# A minibinder against the charged helices of a DUF86 protein

A lone histidine stands out among the arginines and glutamates of this mostly helical site on the target, a bacterial DUF86 domain-containing protein. The binder was an 82-residue miniprotein, and each round mutated the best design so far, called the parent sequence. All structures and effects were computed from models of the interface, not measured.

Target sequence: MSASSDLKSQVMKSLLQAKSHLEYSFKKVQKIPLSSENLTEEQLETLESFSSRFARLSDMIISKYFRLLLKEKDPAYQGSVLDILNQAEKYGWIEDAKIWKRIRELRNVAAHEYEASNYKQLYTELIQLTPHLLKVSVDL

Starting binder: GYDINDPNVDTSLTKAEIRRLKREAEEGGSVDAAFRAFRFYLRRVQDMKEDGEEEKNKEAFEFLSEQAEYFYNLFKKLEAQQ

Predicted starting complex, target first:
């Protein structure tokens, strides 16, 4: 039994859990009328949970799962997030690296969303991009 | 002790979780909460630097940097009081 095989299994289990959490929040936020001037505290909390879960799944896919898959092909692999996304597109794990570069950018600024002047635009874009996260295969 | 490079610290906290940690640190004097809040913001600052987003998303970068510095200082203050 190799330590690498055990790590991959742990990452895949965590990935499935994060995916399930994001799926739940994704269904809930789609019912929130973002154009409304007055969202309830419950609706705001749901949006916050959604963005946090988006960020968590994004981190797990890019920084753990894709990096792990690339290291399986080349144990000496040392690439930036941008390189990881270009490689993921090359291998067909994602359809378009440009979309995923935007996903990463949104993940980076999501912690600032609380004070961002464009938070409704942020959530609209997160919702539009979420299907890309959810369709990533766990058995690549 | 507290290791700022500890890979086992969870930096993927939800917003509810980070709000709770901030309250526990600021109002409750929790050294652990201050450290974990610091590590959350630090990870985001480091990610933005690695991604080259400092200027493109300057407002977010400055906010996250200020939060990281604030919670680091709070952590050091509370740690010294133990």

## The binder's second helix, third helix and loops

Round 1 changed leucine 13 to glutamine in a loop and alanine 60 to glutamine in helix 3, and ranked lower. Both mutations put a polar amide in place of a hydrocarbon, but neither design could be placed reliably on the target, so contacts offered no explanation.

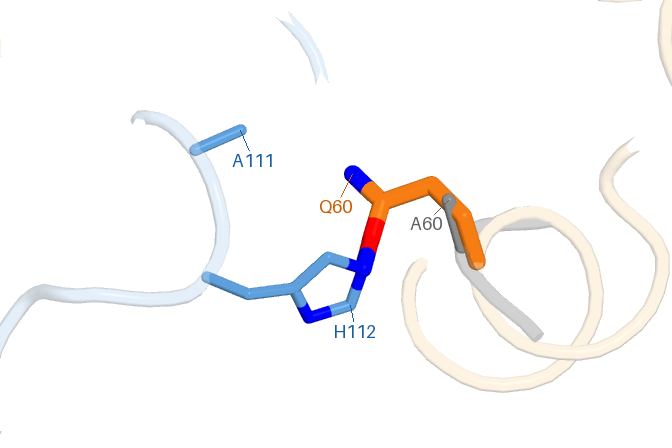
Alanine 60 to glutamine, superposed near target Ala111 and His112, with the old side chain gray, the new orange and target residues blue. In every panel, a dashed line is a polar contact in that particular model; the discussion ignores those that don't recur across predictions.

In round 2, aspartate 47 to threonine had a negative predicted effect. Helix 2 traded a charge for a β-branched side chain, with the binding mode still unresolved.

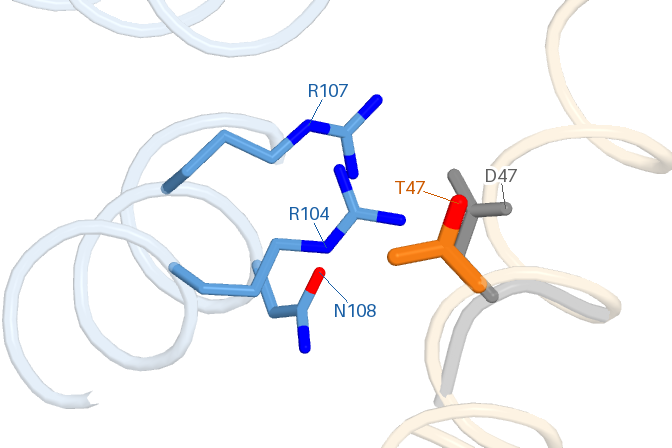
Aspartate 47 to threonine, with target Arg104, Arg107 and Asn108.

Round 3 combined lysine 56 to arginine with asparagine 57 to arginine, and predicted affinity fell. The loop between helices 2 and 3 became more positive, but its partners could not be assigned.

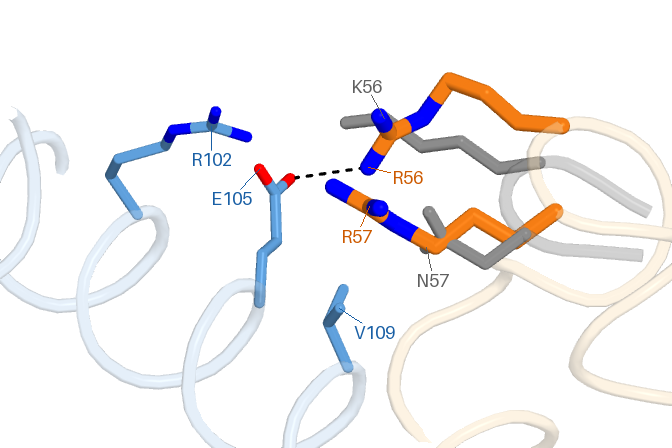
Lysine 56 and asparagine 57 to arginine, with target Arg102, Glu105 and Val109.

Glutamate 53 to asparagine and alanine 60 to valine, in round 4, left the ranking about the same. Removing a loop charge while adding bulk to helix 3 produced no dependable placement.

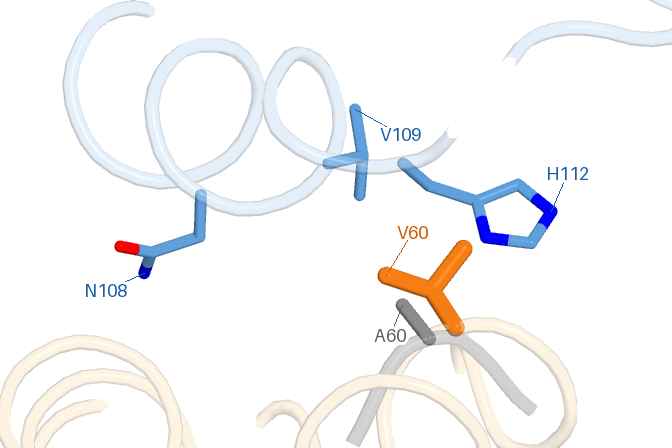
Alanine 60 to valine, near target Asn108, Val109 and His112.

Round 5, aspartate 51 to tryptophan with alanine 60 to serine, ranked lower. It put a large ring at the end of helix 2 and a hydroxyl in helix 3, but the docking was too uncertain to interpret.

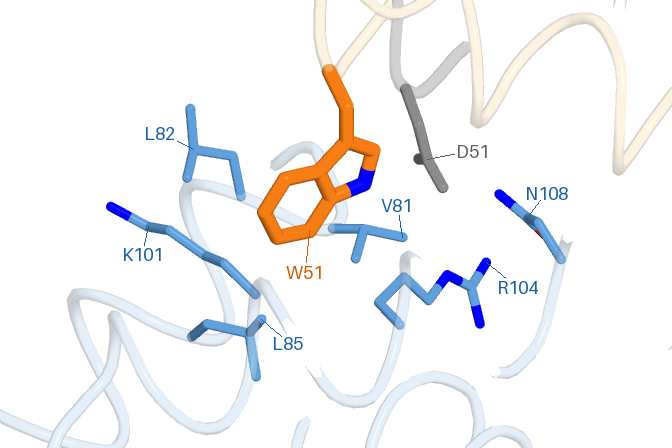
Aspartate 51 to tryptophan, among target Val81, Leu82, Lys101 and Arg104.

Round 6 made alanine 60 to asparagine alone, and the predicted effect was negative. Asparagine suits helices less well than alanine, though no trustworthy contacts showed whether that mattered. The starting binder remained the parent sequence.

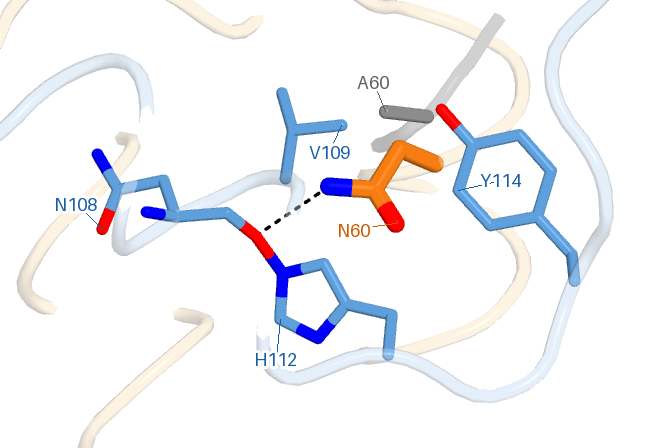
Alanine 60 to asparagine, near target Val109, His112 and Tyr114.

Round 7 changed aspartate 51 to leucine and glutamate 53 to serine, and ranked far higher. The complex now had a well-defined arrangement. Binder Leu51 nestled against target Leu82, Lys101, Arg104 and Glu105, while binder Ser53 rested on that same glutamate.

Leucine plausibly suited a patch made of another leucine and the hydrocarbon stems of charged residues, and shedding the acids may have eased repulsion from target Glu105. The mutations were not tested separately, and both entered the parent sequence.

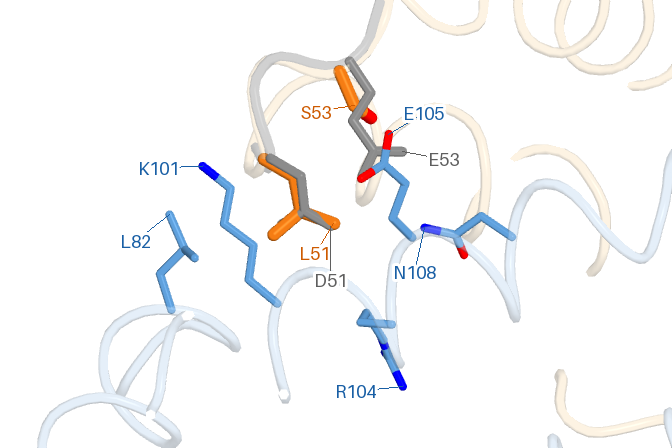
Aspartate 51 to leucine and glutamate 53 to serine, superposed against target Leu82, Lys101, Arg104 and Glu105.

## Along the target helix from Arg104 to His112

In round 8, alanine 60 to isoleucine and leucine 64 to isoleucine gave much lower predicted affinity. Binder residue 60 still lay against target Val109 and His112, while residue 64 went from grazing target Asn108 and Ala111 to leaning on His112. Binder Phe40 lost target Ala111, and binder Asp47 stopped packing against target Asn108. The branched pair may have nudged the helices out of register, so the cost could have arisen away from the mutations.

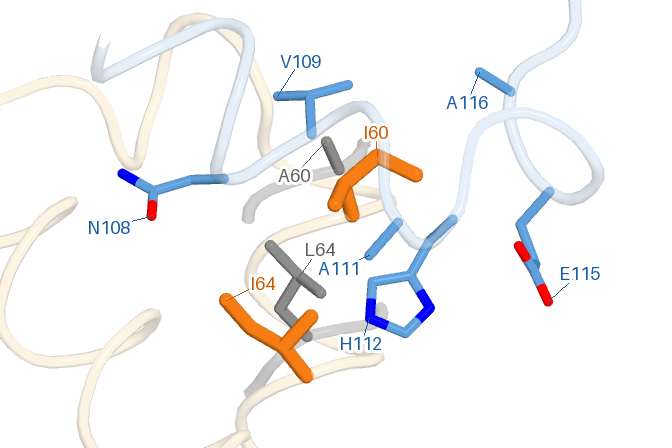
Alanine 60 and leucine 64 to isoleucine, with target Asn108, Val109, Ala111 and His112.

Round 9 paired arginine 43 to alanine with aspartate 47 to lysine, and the predicted effect was strongly negative. In the parent sequence, Arg43 sat near the like-charged target Arg104, while Asp47 formed salt bridges to target Arg104 and Arg107. The variant had no reliable placement. A lysine facing those arginines probably turned attraction into repulsion, though the alanine's share was unknown.

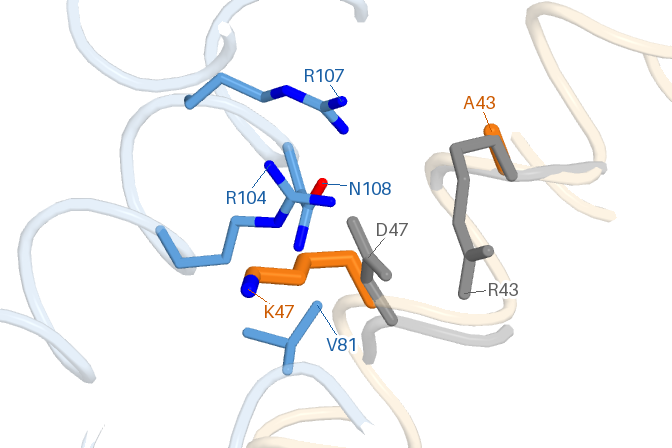
Arginine 43 to alanine and aspartate 47 to lysine, superposed near target Arg104, Arg107 and Asn108.

Round 10 changed only arginine 43 to aspartate, and predicted affinity was much higher. A positive charge beside target Arg104 gave way to a salt bridge with target Arg107. One helical turn along, binder Asp47 released Arg107, settled against target Arg104 and hydrogen-bonded to target Asn108. Binder Lys22 also took over the salt bridge to target Glu113 from binder Lys15.

Helix 2 now offered each target arginine its own acid, which likely explained the gain. Asp43 was carried forward.

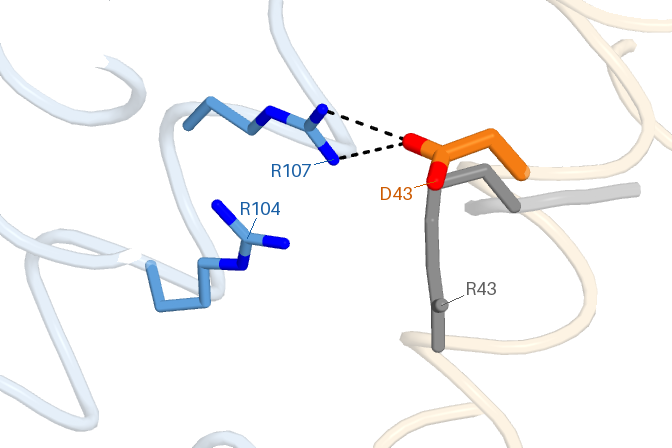
Arginine 43 to aspartate, with target Arg104 and Arg107.

## The binder's loops at the edges of the site

Leucine 13 to histidine, in round 11, had an essentially neutral predicted effect and was not kept. Either side chain only brushed target Arg56, suggesting a peripheral position. New packing between binder Arg44 and target Arg107 brought no evident benefit.

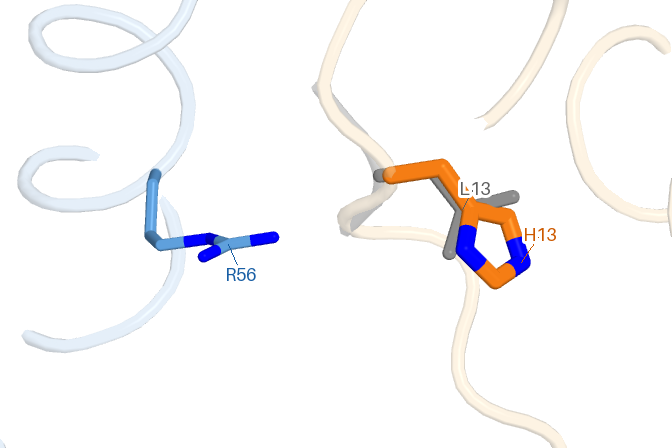
Leucine 13 to histidine, beside target Arg56.

Round 12, threonine 14 to serine with asparagine 57 to aspartate, ranked higher. Binder Ser14 only skimmed target Ser52, where threonine had packed. Binder Asp57 kept the contact with target Val109 and added a salt bridge to target Arg102. That pairing may have outweighed both the nearby negative charge of target Glu105 and a lost bridge between binder Glu17 and target Arg56, although the serine could also have contributed. Both mutations joined the parent sequence.

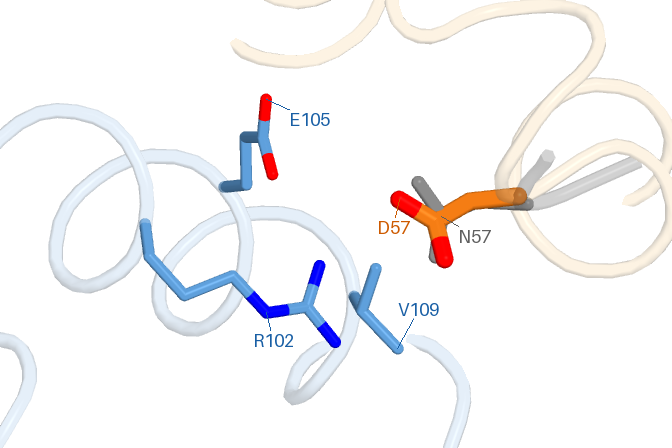
Asparagine 57 to aspartate, with target Arg102, Glu105 and Val109.

## The binder's first helix and the tip of its second

Round 13 made arginine 19 to isoleucine and serine 53 to asparagine, and predicted affinity dropped sharply. Binder Arg19 had formed a salt bridge with target Glu48, whereas isoleucine found no lasting partner. Binder Asn53 still touched target Glu105, but binder Leu51 lost target Lys101, and binder Lys15 lost its hydrogen bond to the backbone of target Ala110. The missing bridge and the larger loop residue were both plausible causes.

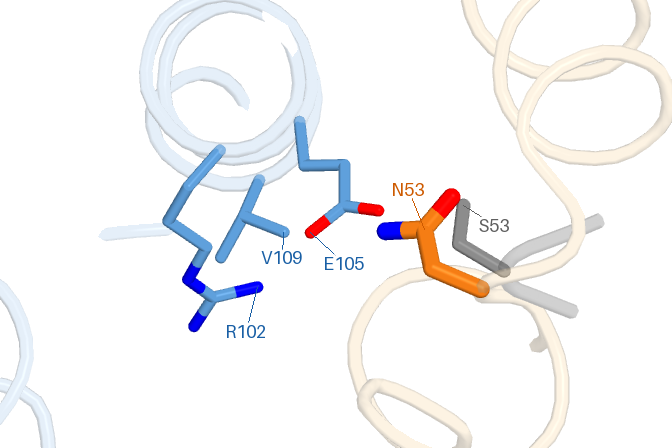
Serine 53 to asparagine, near target Arg102, Glu105 and Val109.

In round 14, glutamate 50 to tyrosine and serine 53 to histidine ranked far lower. The tyrosine kept a hydrogen bond to target Ser80 and reached target Leu82, but lacked the glutamate's bond to the backbone of target Val81. The histidine stayed against target Glu105, while binder Leu51 stopped packing on that residue and on target Lys101. Bulkier neighbours may have crowded the leucine from its seat.

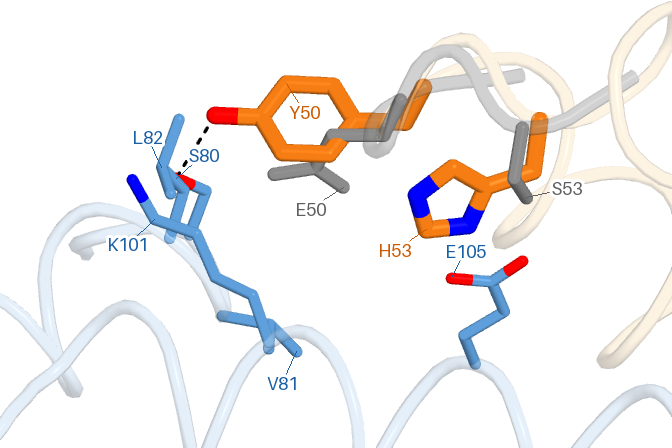
Glutamate 50 to tyrosine and serine 53 to histidine, with target Ser80, Val81, Leu82, Lys101 and Glu105.

Round 15 combined lysine 15 to asparagine with leucine 51 to glutamate, for a large negative predicted effect. Binder residue 15 kept its backbone hydrogen bond to target Ser52 but no longer reached target Glu48 or Ala110. Binder Glu51 hydrogen-bonded to target Asn108, yet gave up most of the leucine's packing and brought a like charge beside target Glu105. An acid seemed as poorly suited here as in the starting binder, though either mutation could have driven the loss.

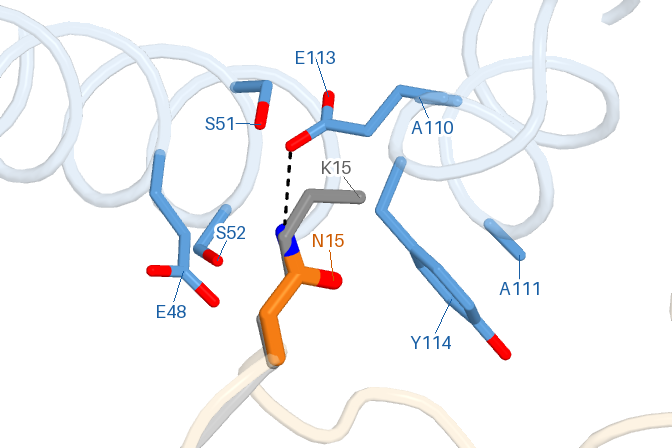
Lysine 15 to asparagine, with target Glu48, Ser52 and Ala110.

Lysine 15 to glycine with serine 53 to histidine lowered predicted affinity in round 16. Glycine retained only the backbone bond to target Ser52. Binder Leu51 again lost its packing on target Lys101 and Glu105, and binder Asp57 lost its bridge to target Arg102. Seeing the same disturbance of the leucine in both His53 variants suggested that the ring was too bulky for this loop.

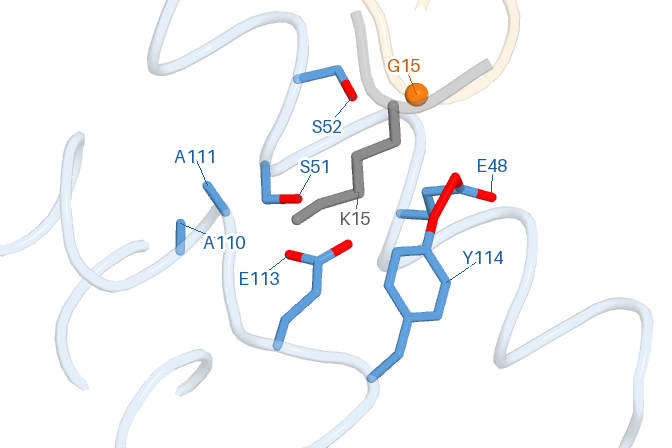
Lysine 15 to glycine, with target Glu48, Ser52 and Ala110.

## The whole interface

The best design came from round 12 and ranked far higher than the start. It carried threonine 14 to serine, arginine 43 to aspartate, aspartate 51 to leucine, glutamate 53 to serine and asparagine 57 to aspartate.

Final binder: GYDINDPNVDTSLSKAEIRRLKREAEEGGSVDAAFRAFRFYLDRVQDMKELGSEEKDKEAFEFLSEQAEYFYNLFKKLEAQQ

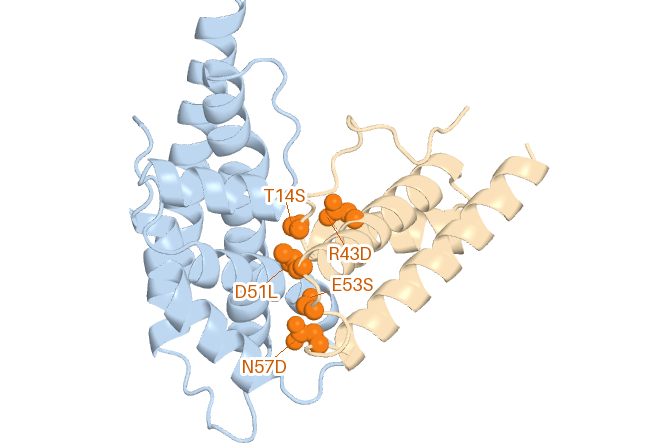
The final complex, with the target pale blue, the binder pale orange and side chains that differ from the start as orange spheres.

The predictions favored acids facing the target's arginines: binder Asp43 opposite Arg107, Asp47 opposite Arg104 and, less certainly, Asp57 opposite Arg102. They also favored an aliphatic residue at binder position 51 against target Leu82, together with a small, neutral residue at 53. Around this core, binder Glu50 hydrogen-bonded to target Ser80 and Val81, the long, basic Lys15 and Arg19 reached target Glu48, and Ala60, Phe63 and Leu64 lined the patch around target His112.

The models disfavored positive charge at binder positions 43 and 47, an acid at 51, bulk at 50 and 53, paired isoleucines at 60 and 64, and removal of the basic side chains at 15 and 19. Most of these preferences rested on paired mutations, and the cleanest evidence was for aspartate at position 43.